Mutating a nanobody against a GYD domain protein

The target is a GYD domain-containing protein from Chloroflexota, possibly a single domain of a longer chain.

Target sequence: MGFYMIQGRLSKEAFKAMASSDTDRREVVGKMLEQINGKLHGYYFAFGGNDIVAIIEGPDNVSVASVAIAVGSSGTVQNITTTPLLSYEEGIEAIRGANSVTYTPPGQ

The site is largely helical, spanning the target's Glu13 to Asn37 and Val62 to Thr76. It offers nonpolar surface at Ala17, Met32, Ile36 and Ala70, alongside polar groups at Thr23, Arg25 and Gln35.

Starting nanobody: QVQLQESGGGLVQPGGSLRLSCAASGDFKSILMAGWYRQAPGHQRELVAVKILDIFTRYTESVKGRFTISRDNARKMVYLQMNSLKPEDTAVYYCNAIVVVKDGGYDLLDLYWGQGTQVTVSS

Co-folded model of the target and the binder:
């Protein structure tokens, strides 16, 4: 299981639909994630380069990507980006591990 | 408004097969995700199978290799082929869909459930 930050922009059409809809968007997104054995941890509106930010949990990259691709192809959310996240503990482990890594560049 | 209607349930012997159908009707653009859930008496509703477009399929472990989810976009149908049925598969089966709907010319995702169809597996 891993955590991901999903960001995207809402079209003017999506904003108008949300303003008139009785449906809680978190319920729809939560069900989509449940269907891939994931979980919605937070759903936020943002003021800046993106309109929504979601913090989600998913079992693997392919499962999370499948939801992101499907949503993106629907046209309801634009410019979707998916950022895999590390916990603080994982980040510290990676930082400490970097001190012992000998890097030989292959072009990555 | 979108409606989902299940059919194809019934009584079957262990080892038998059933095919469940879910017909989607109403004003919608497309089905993004489709799923089958089941609920046995005294249990919580559990996911059985999910299909995202034509790119992702997932099954709960207890039905892998026996059940197959499929969809026919032209007919707005979702199916669950259930083979090698066991008594523990006895439940009410619900179809579920996340669809792209038009709301006043605007697209959004919305969630719908069917009313369920009973599957009973007994000797």
């Amino acid at each position: 299981m891993g955590f991901y930050m999903i960001q995207g922009r809402l079209s003017k059409e999506a904003f108008k639909a949300m303003a008139s809809s009785d449906t809680d968007r978190r319920e729809v997104v939560g069900k989509m994630l449940e269907q891939i054995n994931g979980k919605l941890h937070g759903y936020y509106f943002a003021f800046g380069g993106n309109d929504i930010v979601a913090i989600i949990e998913g079992p693997d990259n392919v499962s999370v990507a499948s939801v992101a691709i499907a949503v993106g192809s629907s046209g309801t959310v634009q410019n979707i980006t998916t950022t895999p996240l590390l916990s603080y503990e994982e980040g510290i482990e990676a930082i400490r591990g970097a001190n012992s890594v000998t890097y030989t560049p292959p072009g990555q | 408004q979108v409606q989902l209607q299940e059919s194809g349930g019934g009584l079957v012997q262990p080892g038998g097969s059933l095919r469940l159908s879910c017909a989607a009707s109403g004003d919608f653009k497309s089905i993004l995700m489709a799923g089958w859930y089941r609920q046995a008496p005294g249990h919580q509703r559990e996911l059985v199978a999910v299909k995202i477009l034509d790119i992702f399929t997932r099954y709960t472990e207890s039905v892998k290799g026996r059940f197959t989810i499929s969809r026919d976009n032209a007919r707005k149908m979702v199916y669950l082929q259930m083979n090698s049925l066991k008594p523990e598969d006895t439940a009410v089966y619900y179809c579920n869909a996340i669809v792209v709907v038009k709301d006043g010319g605007y697209d959004l995702l919305d969630l719908y459930w069917g009313q369920g169809t009973q599957v009973t597996v007994s000797s």

Numbering is sequential along each chain, without an antibody scheme. All structures and binding changes here come from prediction, with nothing measured in the lab. Each mutant is built on and compared with the incumbent, the best design so far, and its mutations carry forward only if it takes that place. Mutations are always in the nanobody.

The first mutant is Arg58Gln+Leu108Gln. Arg58 in CDR2 hydrogen-bonds to the backbone of target Gln35 and lies against Ile36 and Asn37, while Leu108 in CDR3 rests on target Ala17. Computed binding drops sharply, and no reliable pose emerges. Glutamine may be too short to replace the arginine, too polar to replace the leucine, or both.

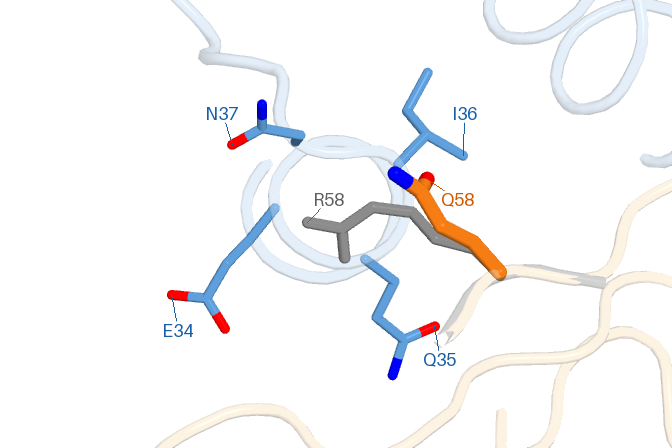
Arg58Gln laid onto the earlier pose near target Gln35, Ile36 and Asn37, with the old side chain gray, the new one orange and target residues blue. Throughout, dashed lines are the polar contacts of just the one model drawn; the text follows the consensus of the predictions, so the two can differ.

Val50Ile+Tyr106Arg alters a CDR2 valine touching target Gln35 and a CDR3 tyrosine lying across target Glu13, Lys16 and Ala17. This is a far poorer predicted binder, with an uncertain placement. Arginine could pair with Glu13 but might be repelled by Lys16, and isoleucine may crowd Gln35.

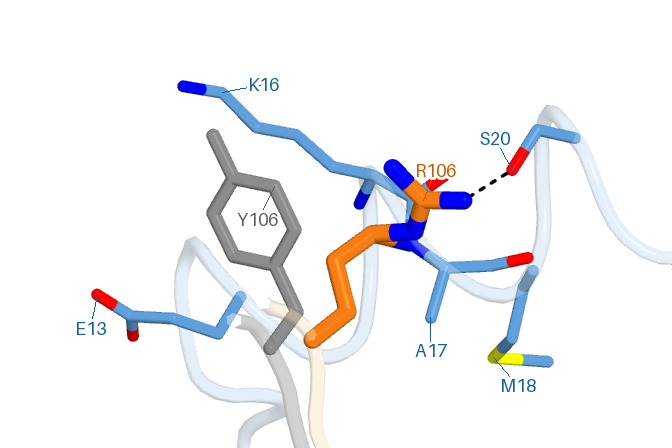
Tyr106Arg beside target Glu13, Lys16 and Ala17.

Ile52Thr+Arg58Tyr changes the CDR2 isoleucine against target Ser66 and the arginine bonded to the Gln35 backbone. The modelled interface deteriorates badly, leaving no trustworthy pose. Both mutants lacking Arg58 have now behaved this way, which suggests its long hydrogen-bond donor matters, though neither isolates it.

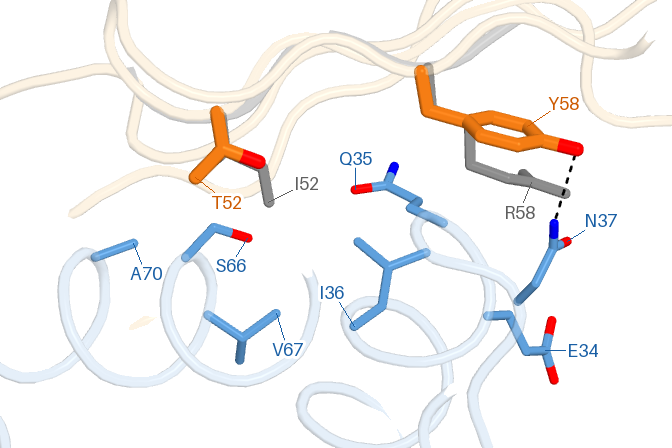
Arg58Tyr and Ile52Thr with target Gln35, Ile36, Asn37 and Ser66.

In Leu32Ile+Ile52Val, the original CDR1 leucine contacts target Ala70 and Val71, and Ile52 meets target Ser66. Computed binding goes up, making this the incumbent. Ile32 keeps Ala70 but leaves Val71, Val52 keeps Ser66, and the nanobody's framework Tyr37 now packs against target Gln35. Compact, branched side chains may seat better on this helix, but the contacts say little about why.

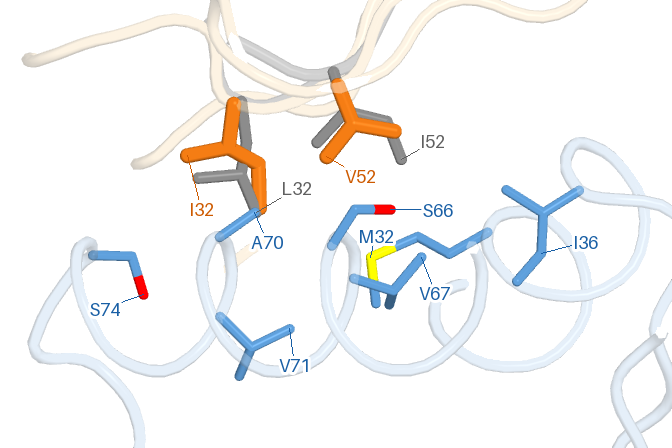
Leu32Ile and Ile52Val facing target Ser66, Ala70 and Val71.

Leu53Tyr+Ile55Leu stays in CDR2, where Leu53 covers target Ala70 and Ile55 covers target Ser66 and Ile69. The result is a poorer predicted binder. Leu55 retains the same partners, whereas Tyr53 only grazes Ala70 and Ser73, so the ring may fit this patch less snugly than leucine.

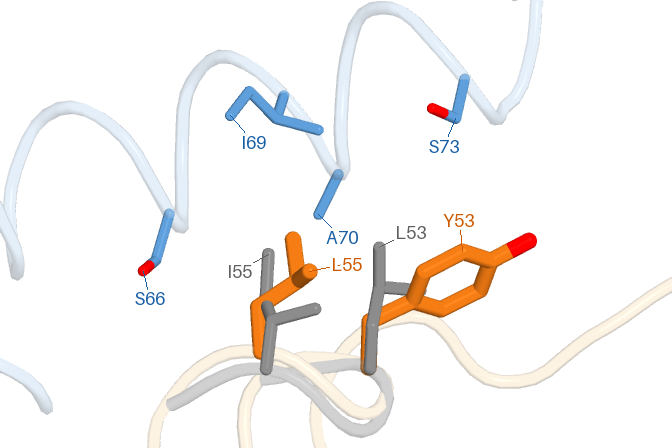
Ile55Leu and Leu53Tyr along target Ser66, Ile69, Ala70 and Ser73.

Ile98Leu+Leu109Ile swaps isomers in CDR3. Both original residues touch target Met32, and Leu109 also reaches target Val71 and Thr76 while its backbone hydrogen-bonds to Arg25. The modelled interface deteriorates severely, and the pose becomes uncertain. Hydrophobicity is essentially unchanged, so the packing around Met32 probably depends on side-chain shape.

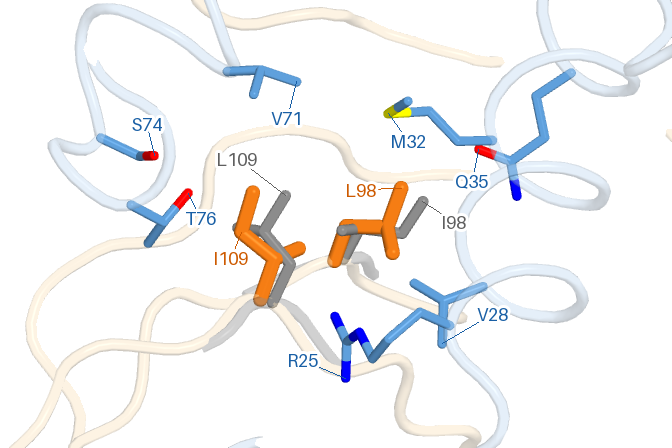
Leu109Ile and Ile98Leu around target Arg25, Met32, Val71 and Thr76.

Leu109Trp+Asp110Leu replaces that same leucine and the neighbouring aspartate, which hydrogen-bonds to target Thr23. Computed binding falls steeply, without a dependable pose. Tryptophan may overfill the space by Met32, and leucine cannot supply the aspartate's hydrogen bond.

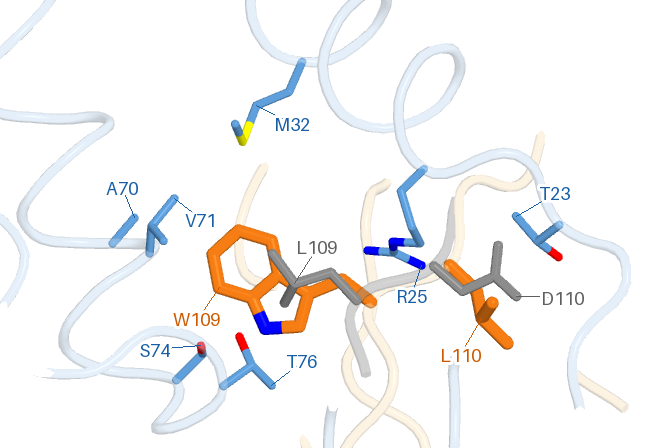
Leu109Trp and Asp110Leu near target Thr23, Arg25, Met32 and Val71.

Val50Tyr+Asp107Tyr puts rings in place of the valine on target Gln35 and a CDR3 aspartate that skims target Ser74 and Thr76. It is a much poorer predicted binder that cannot be placed with confidence. As with Val50Ile, extra bulk near Gln35 is a plausible cause, although the second mutation could be responsible.

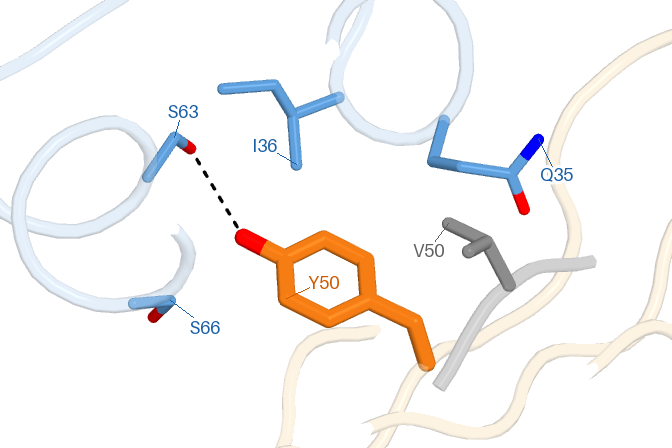
Val50Tyr beside target Gln35, Ile36, Ser63 and Ser66.

Next is Ile55Val+Tyr106Ile. Ile55 lies on target Ser66 and Ile69, and in the incumbent Tyr106 contacts target Glu13, Ala14 and Thr76, hydrogen-bonding to the backbone of Thr76. The modelled interface deteriorates. Val55 makes no consistent contact, while Ile106 touches Glu13, Ala14 and Ala17 and leaves Thr76. The nanobody's Asp110 gains packing on target Thr23, but valine may simply be too short at position 55.

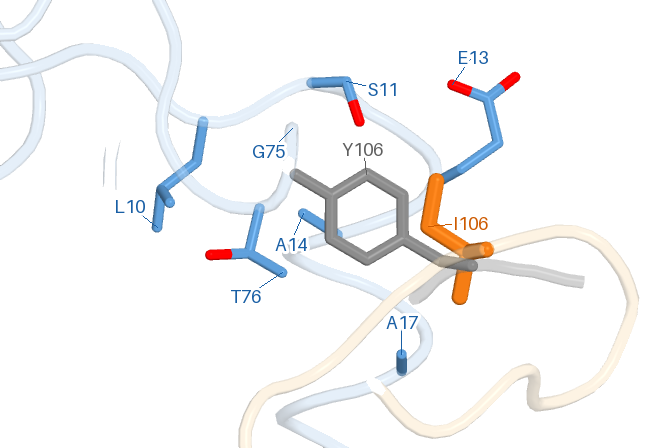
Tyr106Ile among target Glu13, Ala14, Ala17 and Thr76.

Tyr106Phe+Leu109Gly removes the hydroxyl from the tyrosine near target Thr76 and the whole side chain from the leucine on target Met32. Computed binding goes far down, and no convincing pose remains. Glycine would leave a gap and loosen the backbone that binds Arg25, which makes it the likelier cause.

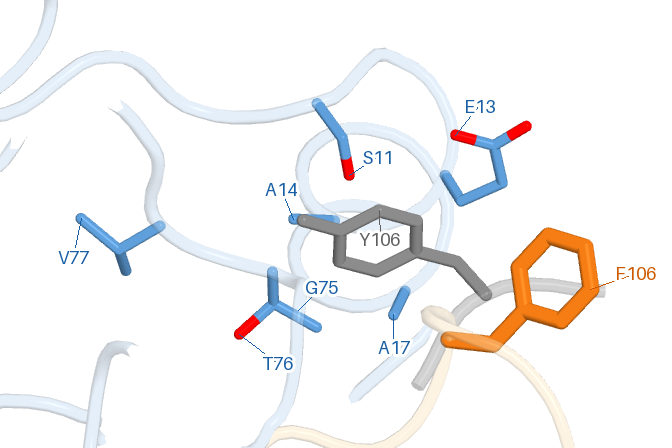
Tyr106Phe near target Glu13, Ala14 and Thr76.

Asp103Ser+Asp107Thr neutralizes two peripheral CDR3 residues, the first brushing target Ala17 and the second target Ser74 and Thr76. Predicted binding weakens. Ser103 has no stable partner, Thr107 meets target Glu13, and Leu108 picks up target Met18. Meanwhile Tyr106 leaves Glu13 and Arg58 loses its packing on target Ile36 and Asn37, hinting at a wider shift in the pose.

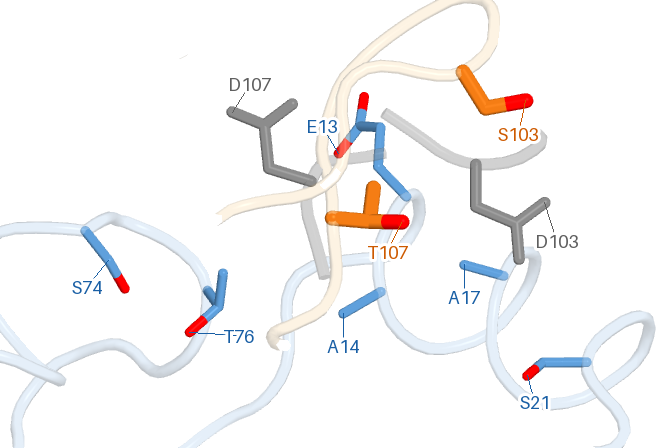
Asp107Thr and Asp103Ser with target Glu13, Ala17, Ser74 and Thr76.

Gly104Leu+Tyr106Ala adds a side chain at a CDR3 glycine with no consistent contact and trims the tyrosine on target Glu13, Ala14 and Thr76. The modelled interface improves greatly, and this mutant becomes the incumbent. Leu104 and Asp103 now pack on target Ala17, and Ala106 sits against Glu13 and Ala14. The hydrogen bonds from Tyr106 to Thr76 and from Asp110 to target Thr23 are both gone. Redistributing the bulk may let the loop settle against the helix, though neither mutation can be credited alone.

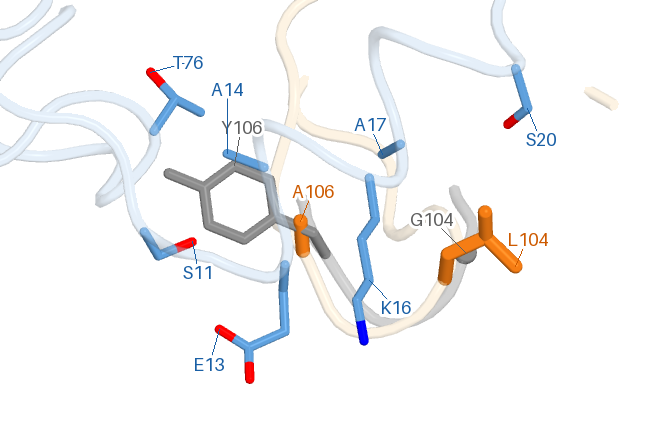
Tyr106Ala and Gly104Leu along target Glu13, Ala14, Lys16 and Ala17.

Asp103Leu+Asp110Glu changes the aspartate now on target Ala17 and the one only loosely touching target Thr23 and Val28. It is a better predicted binder and takes over as incumbent. Leu103 spans Ala17 and Ser21, while Glu110 packs against and hydrogen-bonds to Thr23 and forms a salt bridge with target Arg25. Leucine likely suits the alanine surface, and the extra methylene of glutamate appears to bring its charge within reach of the arginine.

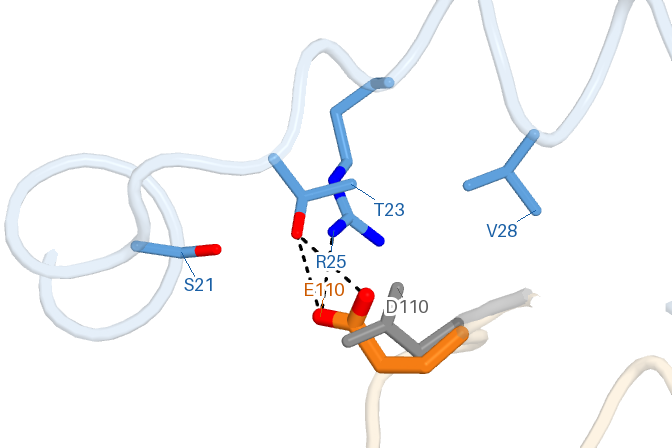
Asp110Glu beside target Thr23, Arg25 and Val28.

Asp107Glu+Glu110Gln lengthens the aspartate now resting on target Thr76 and neutralizes the glutamate paired with target Arg25. Computed binding goes down by a wide margin. Gln110 hydrogen-bonds to Thr23 and Arg25 but cannot form a salt bridge, Glu107 only skirts target Ser74 to Thr76, and Leu53 loses a contact with target Ile69. The missing charge may matter, though earlier incumbents managed without that bridge, so the looser fit at 107 could contribute too.

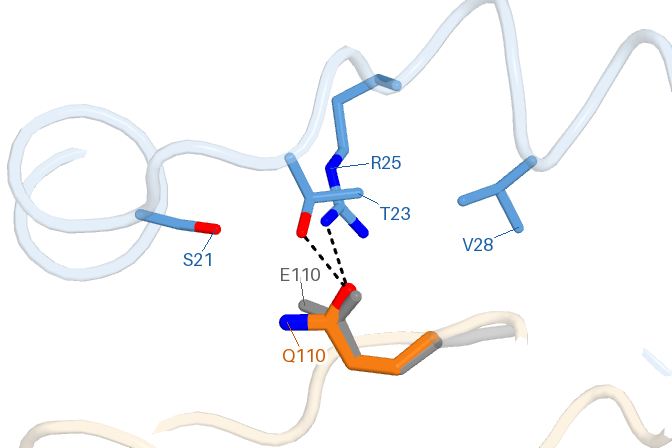
Glu110Gln next to target Thr23 and Arg25.

Ile32Tyr+Glu110His replaces the isoleucine on target Ala70 and the glutamate that engages target Thr23 and Arg25. The modelled interface deteriorates drastically, with no credible pose. Tyrosine may be too large against the helix, and histidine offers Arg25 no negative charge.

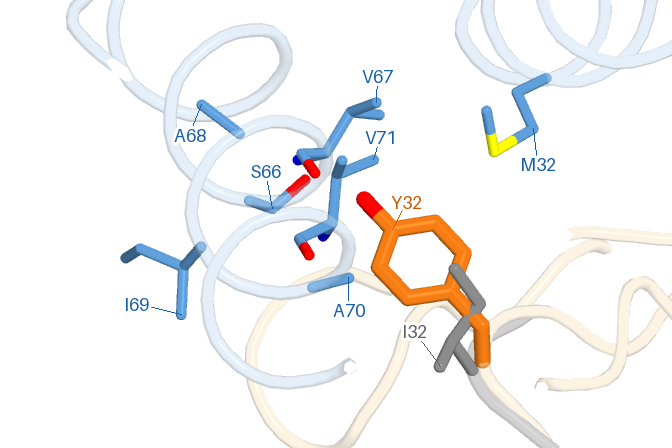
Ile32Tyr laid onto the earlier pose near target Met32, Ala70 and Val71.

Leu104Ile+Leu111His alters two CDR3 leucines. Leu104 by now only brushes target Glu13, Lys16, Ala17 and Ser20, and Leu111 lies against target Lys31. This is a far poorer predicted binder. Ile104 packs on Lys16 and Ala17 and His111 still meets Lys31, but Tyr37 loses a hydrogen bond to target Gln35 and Leu53 leaves target Ile69. Histidine may suit the lysine's aliphatic stem less well, though the local contacts do not explain so large a drop.

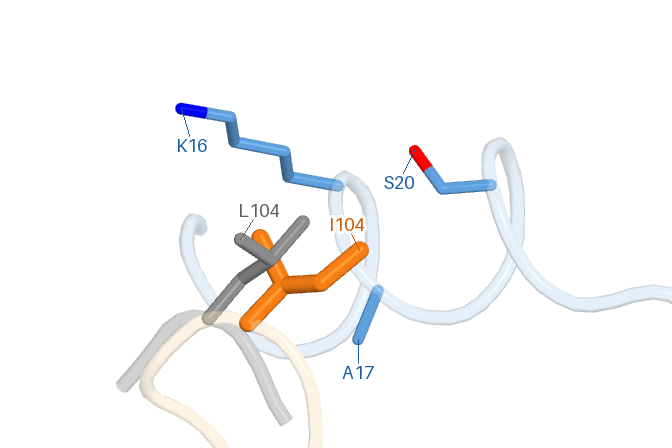
Leu104Ile against target Lys16, Ala17 and Ser20.

The best design overall carries Leu32Ile+Ile52Val+Asp103Leu+Gly104Leu+Tyr106Ala+Asp110Glu. It is a far better predicted binder than the start, and its interface is modelled with confidence.

Final nanobody: QVQLQESGGGLVQPGGSLRLSCAASGDFKSIIMAGWYRQAPGHQRELVAVKVLDIFTRYTESVKGRFTISRDNARKMVYLQMNSLKPEDTAVYYCNAIVVVKLLGADLLELYWGQGTQVTVSS

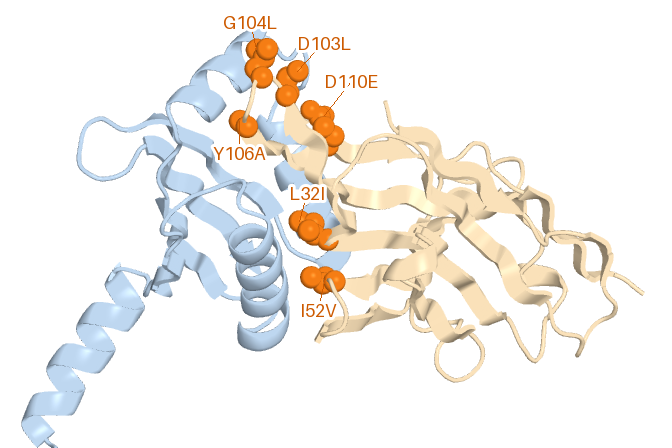
The final complex, with the target pale blue, the nanobody pale orange and the side chains that differ from the start as orange spheres.

For this target, the predictions favor closely fitted aliphatic side chains on the helices: the nanobody's Ile98 and Leu109 at target Met32, Leu111 at target Lys31, and Ile32, Val52, Leu53 and Ile55 along target Ser66 to Ala70, with Phe56 covering the adjacent patch by target Ile36. Target Gln35 is held by hydrogen bonds from Tyr37, Arg58 and Asn96, with a small Val50 alongside. In CDR3, the favored arrangement is leucines at 103, 104 and 108 near target Ala17, alanine at 106, aspartate at 107, and glutamate at 110 to reach target Thr23 and Arg25.

The predictions argue against rings at 32, 50 and 53, shortening Ile55, replacing Arg58 or Leu109, and removing the negative charge at 110. Because every mutant pairs two changes, these preferences are firmer as combinations than as rules for single positions.